Designing a nanobody against a NIPSNAP domain

One glutamine, on a helix of the target, was touched by all three binding loops (CDRs) of the starting nanobody. The target was a NIPSNAP domain-containing protein from Paenibacillus. Every structure and every effect on binding described here came from computed prediction, not from laboratory measurement.

Target sequence: MCKVFVEYTIDQENRLTYLYYMQKIIKQTGLELFEGTDQPGLFIEIWSDVNYTDYESMKIERLNPIKGSVWESFEDMILGGLSKLHIWHFSNPHTE

Starting nanobody: EVQLVESGGGLVQAGGSLRLSCVASGITLRLSKNAWYRQPPGNERDWVATILKSKTEYADSVKGRFTVSRDNAKNTLYLQMNSLEPEDTATYYCWDFLRNIWGQGTLVTVSS

Here is the predicted structure of the unmutated complex.
């Protein structure tokens, strides 16, 4: 099983707007969203069942949003902009 | 370049079948809700079918006759249309939620 993790910090003034925005995205994608217990404003998206090829496309798209897409506004909401958006692909560890 | 391209439309007799395709370029369809809409001549664009992961939903007017599916390896959305009726005559569009993009449409004409 493979997962993609997307991590960023949302400016406090944008928090409520961001959460309302993300609720629609969550319903229409099935991603899971978490906020840091000891770091308010730090969010992690978890995307399940994403193979490596799709992750590579997703990374490009998140860092270079298509005009009109749901991701376009993220540059303005993320503290430090998209250069502070981090994305990783994880799979189940191999057991020899 | 990012685009959705529909194909497979045409003229078909009532009771017939057609399969529409929507090929996506520059984006991955399976991570998003995808849908088919149709616009009958002189009318508004109406929702037809939606797929999100493995869950599908249909407008009442097409239930049991139309099937939406997605081939993730081909990055293609399909609409299988069976038992076609003249009321199904429309331009059919595919749509991707995450990118808020539409295809150019494919015309389906159902003759009596």
């Amino acid at each position: 099983m493979c997962k993609v993790f997307v991590e960023y910090t949302i400016d406090q003034e944008n928090r409520l707007t961001y959460l309302y925005y993300m609720q629609k995205i969550i319903k229409q994608t099935g991603l899971e969203l978490f906020e840091g217990t000891d770091q308010p404003g730090l969010f992690i998206e978890i995307w399940s069942d994403v193979n490596y090829t799709d992750y590579e496309s997703m990374k490009i798209e998140r860092l270079n949003p298509i005009k009109g897409s749901v991701w376009e506004s993220f540059e303005d909401m993320i503290l430090g902009g998209l250069s502070k958006l981090h994305i990783w692909h994880f799979s189940n560890p191999h057991t020899e | 370049e990012v685009q959705l391209v529909e194909s497979g439309g045409g003229l078909v007799q009532a009771g017939g079948s057609l399969r529409l395709s929507c090929v996506a370029s520059g984006i991955t369809l399976r991570l998003s809700k995808n849908a088919w809409y149709r616009q009958p001549p002189g009318n508004e664009r109406d929702w037809v079918a939606t797929i999100l992961k493995s869950k599908t939903e249909y407008a009442d007017s097409v239930k049991g006759r139309f099937t939406v599916s997605r081939d993730n390896a081909k990055n293609t959305l399909y609409l299988q249309m069976n038992s076609l009726e003249p009321e199904d005559t429309a331009t059919y569009y595919c749509w991707d939620f995450l990118r808020n993009i539409w295809g150019q449409g494919t015309l389906v004409t159902v003759s009596s």

Numbering runs sequentially along each chain, not by an antibody scheme, making that glutamine target Q28. Each trial made one or two swaps in the template, the best binder so far.

Trial 1 made L31A in CDR1 and L52F in CDR2. Binder L31 had grazed target T29, W47, V50 and M58, while L52 rested on target Q28 and T29. The variant was predicted to bind far worse. A31 met target W47 and F52 kept its predecessor's partners, but binder K33 lost its backbone hydrogen bond with target Q28. Either swap could have shifted the loop.

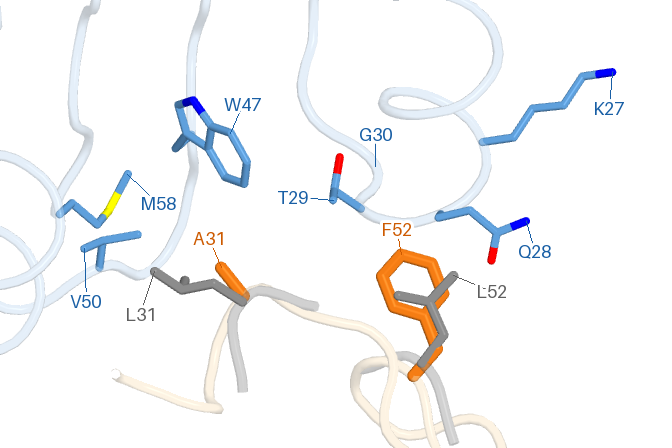
L31A and L52F near target Q28, T29, W47, V50 and M58, with old side chains gray, new ones orange and target residues blue. In every panel, a dashed line is a polar contact in that particular model; some don't hold up in repeat predictions, and the text doesn't count them.

Trial 2 made T28P in CDR1 and F97Y in CDR3. Binder T28 had touched target D54, and F97 had covered target K24, I25, Q28 and V70. Predicted affinity turned out higher, and both swaps entered the template. P28 still touched D54, and Y97 lay against target Q28 and V70. Proline may have stiffened the loop, or tyrosine suited a partly polar surface; the two effects were not separated.

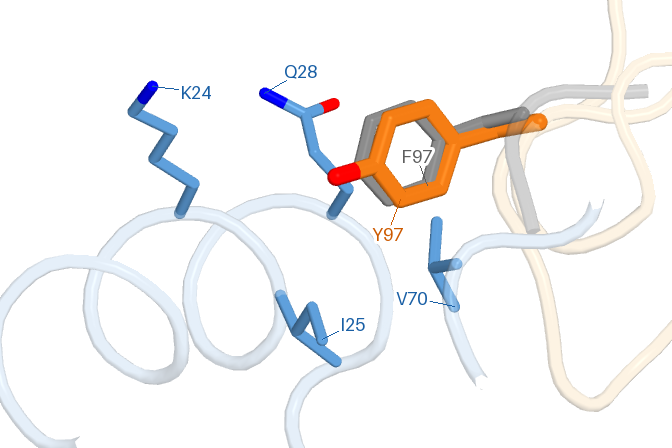
F97Y beside target K24, I25, Q28 and V70.

Trial 3 made R99K in CDR3, where arginine had formed a salt bridge with target E61 and leaned on target I66. In the model, the variant engaged the target far less strongly than the template did. Lysine kept the bridge, but both it and binder V2 lost I66. New contacts from binder Y97 and L98 did not compensate, and positive charge alone was apparently insufficient.

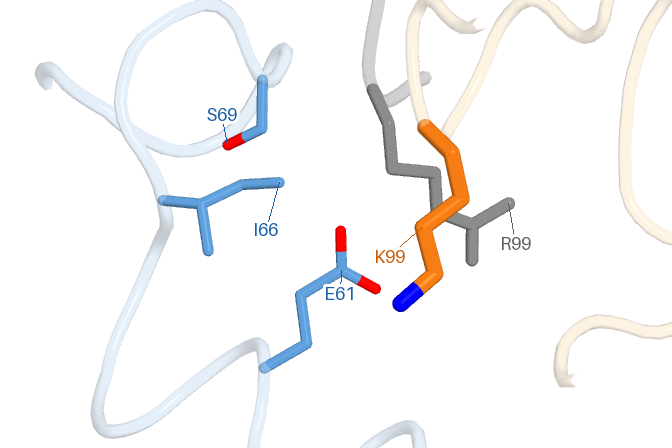
R99K beside target E61, I66 and S69.

Trial 4 made K33T in CDR1. The lysine had lain against target Q28 and hydrogen-bonded to it, including backbone to backbone. With K33T in place, the target was predicted to be engaged better, and the swap was kept. Threonine preserved those interactions and added a hydrogen bond to the glutamine's backbone. Its short side chain, with a hydroxyl near the main chain, probably suited such close pairing.

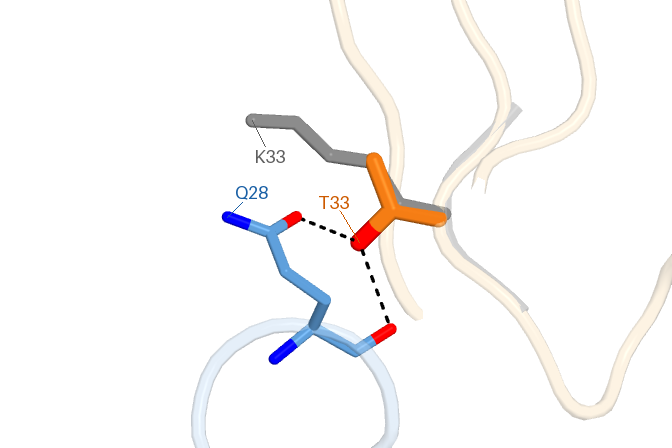
K33T beside target Q28.

Trial 5 made Y97P and L98R in CDR3. Binder Y97 had covered target K24, I25, Q28 and V70, while L98 touched target T29 and W71 and paired its backbone with V70. The binder was expected to bind far worse, and it could not be placed reliably. Losing the aromatic ring, bending the loop or putting charge into a hydrophobic spot could each have been responsible.

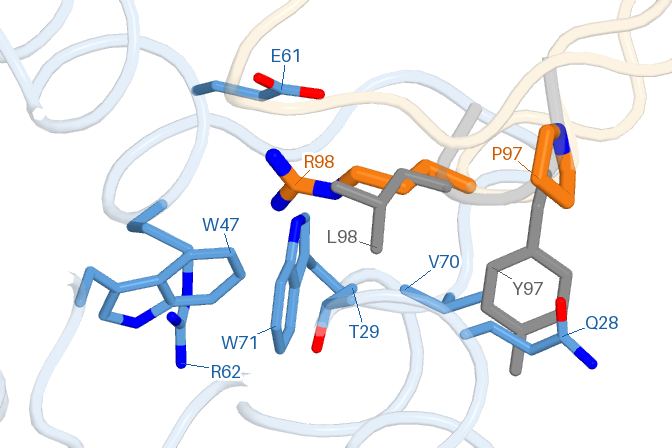
Y97P and L98R, laid onto the earlier pose, near target Q28, T29, W47, V70 and W71.

Trial 6 made T33D and L52Y. Binder T33 had hydrogen-bonded to target Q28, and L52 had rested on target Q28 and T29. Carrying both, the binder was greatly impaired in predicted binding. D33 lost the hydrogen bonds, Y52 lost T29, and binder P28 left target D54. Aspartate's side chain cannot normally donate a hydrogen bond, a plausible cause, though the bulkier tyrosine may have contributed.

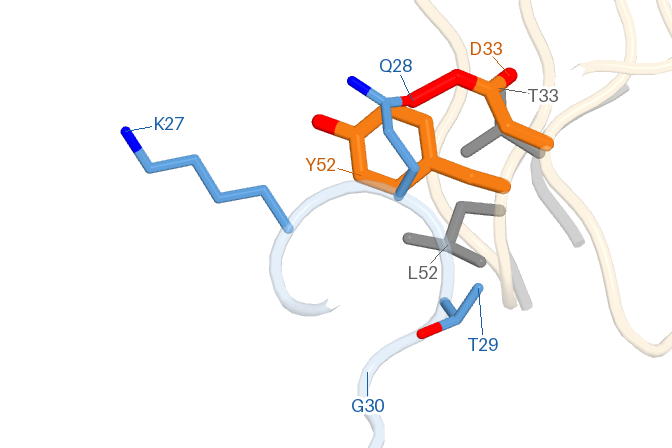
T33D and L52Y beside target K27, Q28, T29 and G30.

Trial 7 made T33Y and N100S. Binder T33 had held target Q28, while N100 in CDR3 had only brushed target G68. The variant bound far worse, according to the prediction. S100 gained a hydrogen bond to the G68 backbone, but Y33 kept only the backbone pairing and packing with Q28. Losing threonine's other hydrogen bonds seemed the likelier cause.

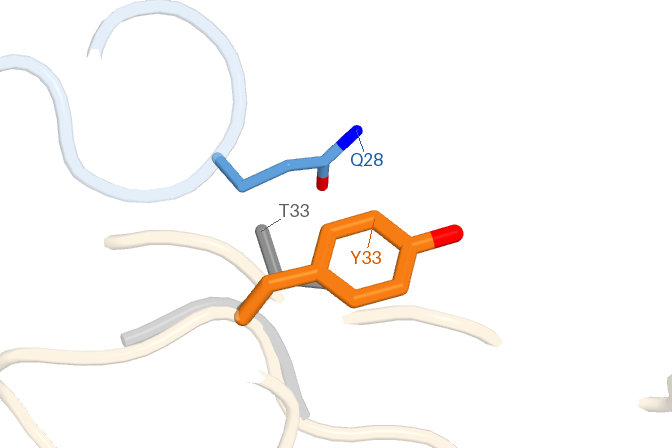
T33Y beside target Q28.

Trial 8 made R99K on the template that now carried T33. The arginine had lain against target E61 in a salt bridge. Computed affinity turned out much lower. Lysine kept the bridge and this time reached target I66, while binder V2 lost I66 and Y97 lost target K24. Perhaps arginine's broad guanidinium group paired better with the glutamate, a difference the contacts did not reveal.

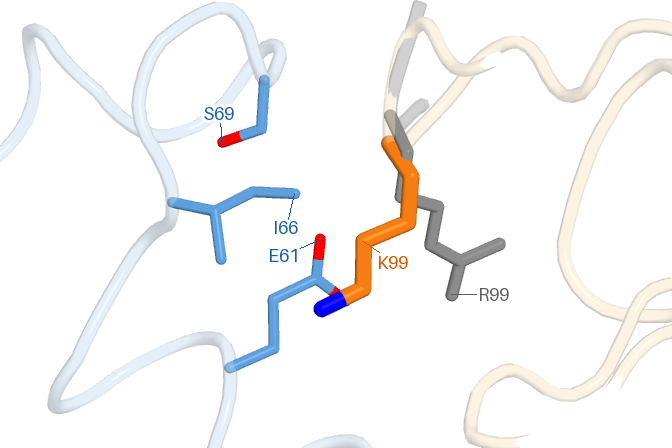
R99K with target E61, I66 and S69.

Trial 9 made R30H in CDR1 and Y97F. Binder R30 had formed a salt bridge with target D54 and a hydrogen bond to the target D49 backbone; Y97 had covered target K24, I25, Q28 and V70. The modelled variant engaged the target about as strongly as the template, which stayed. H30 hydrogen-bonded to D54, and F97 kept all but K24. Unless the effects cancelled, neither that bridge nor the tyrosine hydroxyl mattered much.

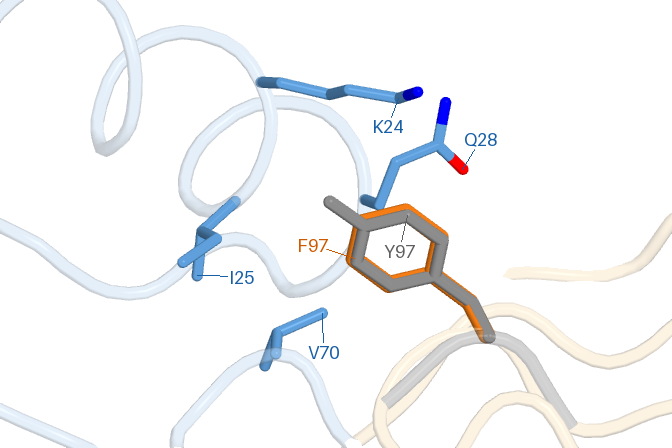
Y97F beside target K24, I25, Q28 and V70.

Trial 10 made K53L in CDR2 and L98Y. Binder K53 had skimmed target T29 and G30, while L98 sat against target T29 and W71 and bonded to the V70 backbone. With both in place, predicted engagement was far worse, and no dependable pose emerged. Tyrosine may have been too large for the leucine's niche, although K53L could not be cleared of blame.

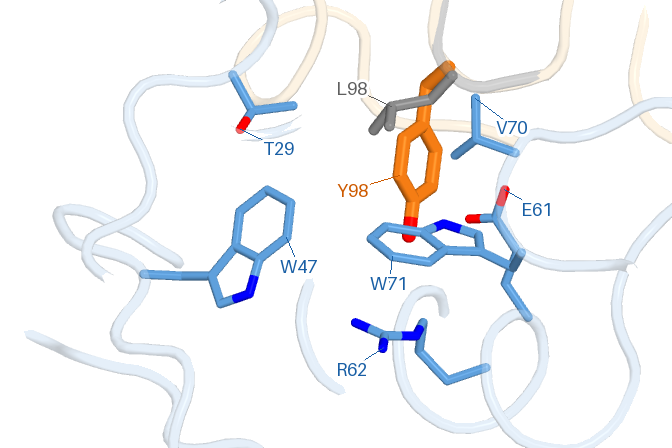
L98Y, laid onto the earlier pose, near target T29, W47, V70 and W71.

Trial 11 made L31Q and Y97F. Binder L31 had rested on target V50, and Y97 on target K24, I25, Q28 and V70. The binder was expected to bind far worse, and its placement became uncertain. Since F97 had been tolerated in trial 9, suspicion fell on the polar glutamine facing a hydrophobic patch.

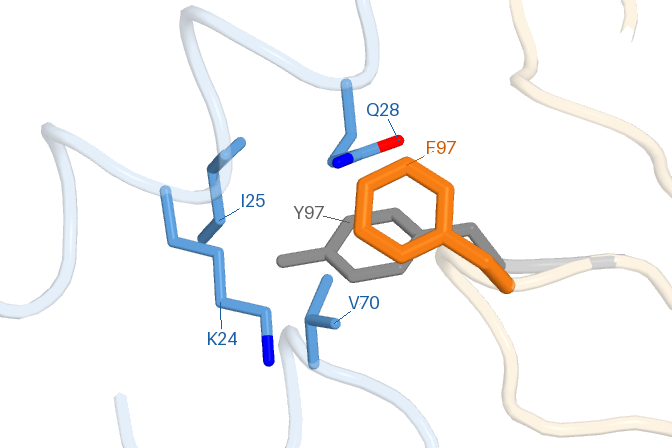
Y97F, laid onto the earlier pose, near target K24, I25, Q28 and V70.

Trial 12 made S32P in CDR1, where serine had scarcely reached target Q28. Carrying S32P, the binder was severely impaired in predicted binding, with no trustworthy pose. Proline restricts the backbone and removes its amide hydrogen, which probably disturbed the neighboring binder residues L31 and T33.

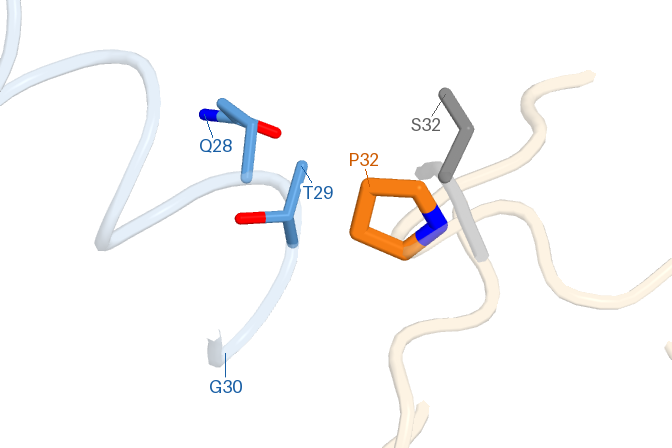
S32P, laid onto the earlier pose, near target Q28, T29 and G30.

Trial 13 made G26K in CDR1, where glycine had grazed target S57. The variant was predicted to bind about equally and was not kept. K26 hydrogen-bonded to S57 through its backbone, suggesting that the added side chain had little to do at this edge of the interface.

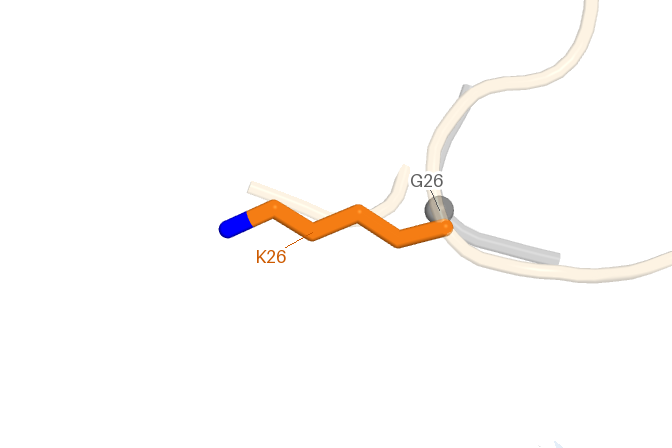
G26K, with no target residue close enough to be drawn.

Trial 14 made R99N, at the arginine that bridged to target E61. Predicted affinity turned out far lower. Asparagine touched target I66 but lost E61, and new contacts from binder L98 and N100 did not make up for it. A short, neutral side chain presumably lacked both the reach and the charge.

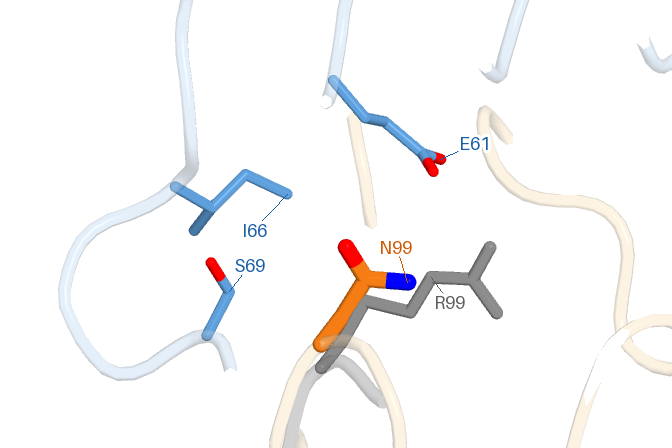
R99N beside target E61, I66 and S69.

Trial 15 made G26T and N100T, at residues that had brushed target S57 and G68 respectively. The modelled variant engaged the target about as strongly as the template, which stayed. T26 remained marginal, T100 hydrogen-bonded to the G68 backbone, and binder Y97 lost target K24. An extra hydrogen bond at the rim may have gained little because water could supply a similar one.

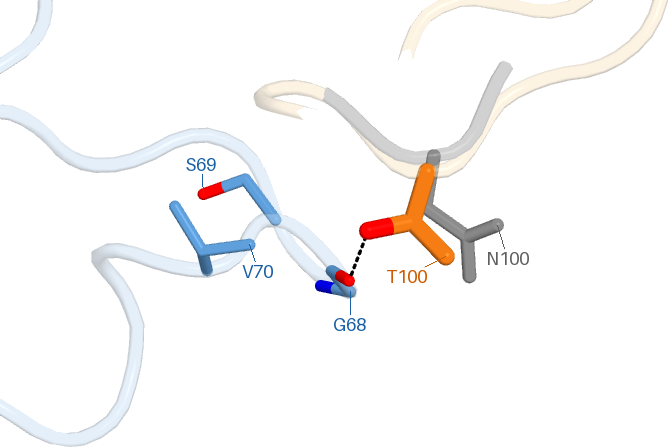
N100T beside target G68, S69 and V70.

Trial 16 made R30G and S32G. Binder R30 had bonded to target D54 and the D49 backbone, while S32 had grazed target Q28. With both in place, the target was predicted to be engaged better, and this became the template. Binder G30 made no steady contact, G32 only skimmed target Q28 and T29, and Y97 lost target K24, so contacts did not explain the gain. Glycine's flexibility may have helped seat binder L31, which now met target M58 as well as V50.

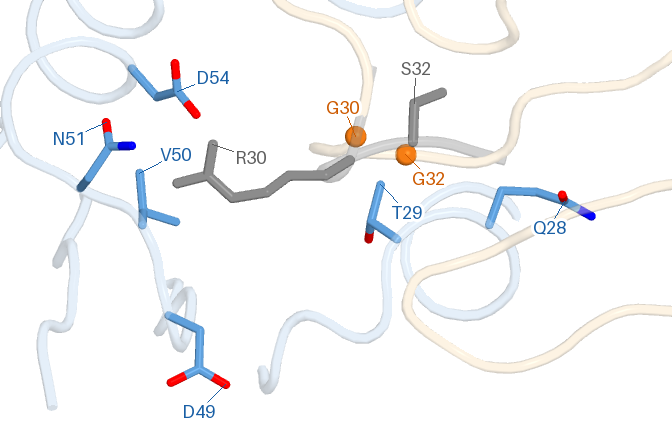
R30G and S32G near target Q28, T29, D49, V50 and D54.

Trial 17 made L31H, at the leucine lying on target V50 and M58. The binder was expected to bind far worse, and it found no reliable pose. This single swap isolated position 31: a flat, polar ring probably fitted poorly against the nonpolar valine and methionine.

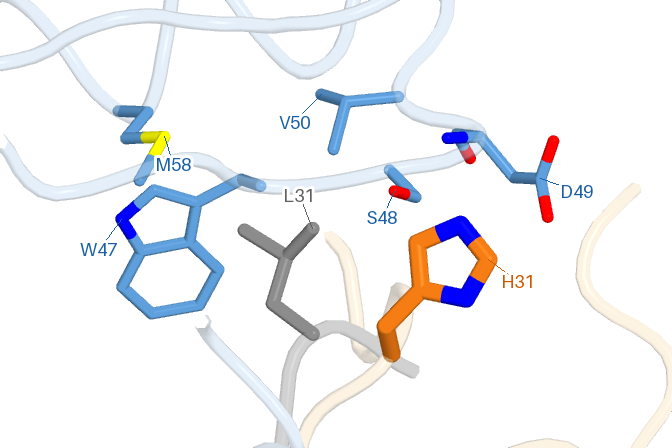
L31H, laid onto the earlier pose, near target W47, V50 and M58.

Trial 18 made L31F and N100L. Binder L31 had rested on target V50 and M58, and N100 had brushed target G68. Carrying both, the binder was greatly impaired in computed binding. F31 kept those partners and added target D54, which binder P28 lost, while L100 and L98 gained packing against target V70. The larger ring may have displaced CDR1, though N100L could have shared the blame.

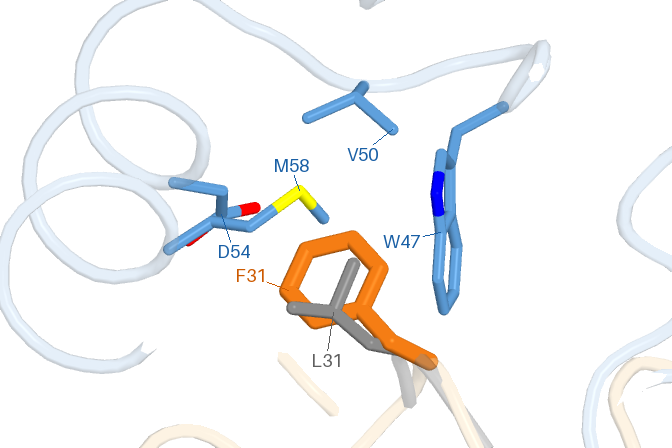
L31F beside target W47, V50, D54 and M58.

Trial 19 made P28L and L31S. Binder P28 had touched target D54 and S57, and L31 target V50 and M58. The variant was predicted to bind far worse and could not be positioned with confidence. Serine was probably too small and polar for the patch, and removing proline may also have loosened the loop.

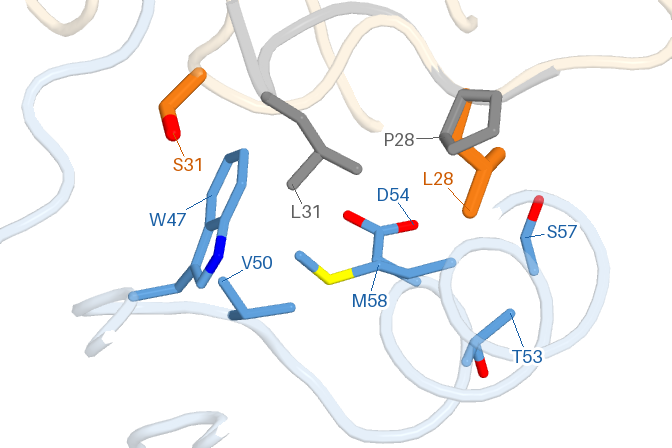
P28L and L31S, laid onto the earlier pose, near target V50, D54, S57 and M58.

The best design overall came from trial 16 and carried T28P, R30G, S32G, K33T and F97Y. It was predicted to bind far better than the starting nanobody, with a confidently modelled interface.

Final sequence: EVQLVESGGGLVQAGGSLRLSCVASGIPLGLGTNAWYRQPPGNERDWVATILKSKTEYADSVKGRFTVSRDNAKNTLYLQMNSLEPEDTATYYCWDYLRNIWGQGTLVTVSS

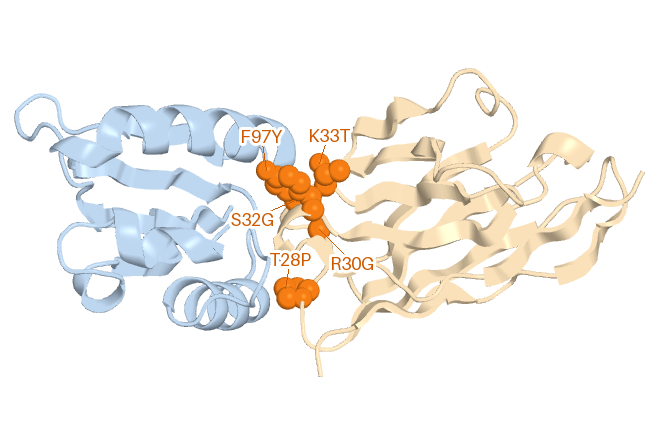
The final complex, with the target pale blue, the binder pale orange and side chains that differ from the start as orange spheres.

The predictions favored a binder that gathered around target Q28, with threonine at binder position 33 for hydrogen bonds, leucine at 52, and tyrosine or phenylalanine at 97 reaching target I25 and V70. They also favored leucine at 31 against target V50 and M58, leucine at 98 against target T29 and W71 with its backbone paired to V70, and specifically arginine at 99 for target E61. Proline at 28 and glycines at 30 and 32 suited CDR1, although these preferences, like those at 52 and 98, rested on paired swaps. Binder positions 26 and 100 offered no evident gain.

The predictions argued against proline at 32, lysine or asparagine at 99, and histidine at 31. Less directly, they disfavored smaller, larger or polar replacements for L31, aspartate or tyrosine at 33, aromatic rings at 52, proline at 97, and bulk or charge at 98. On this target, predicted binding appeared to depend more on side-chain fit and loop shape than on added contacts.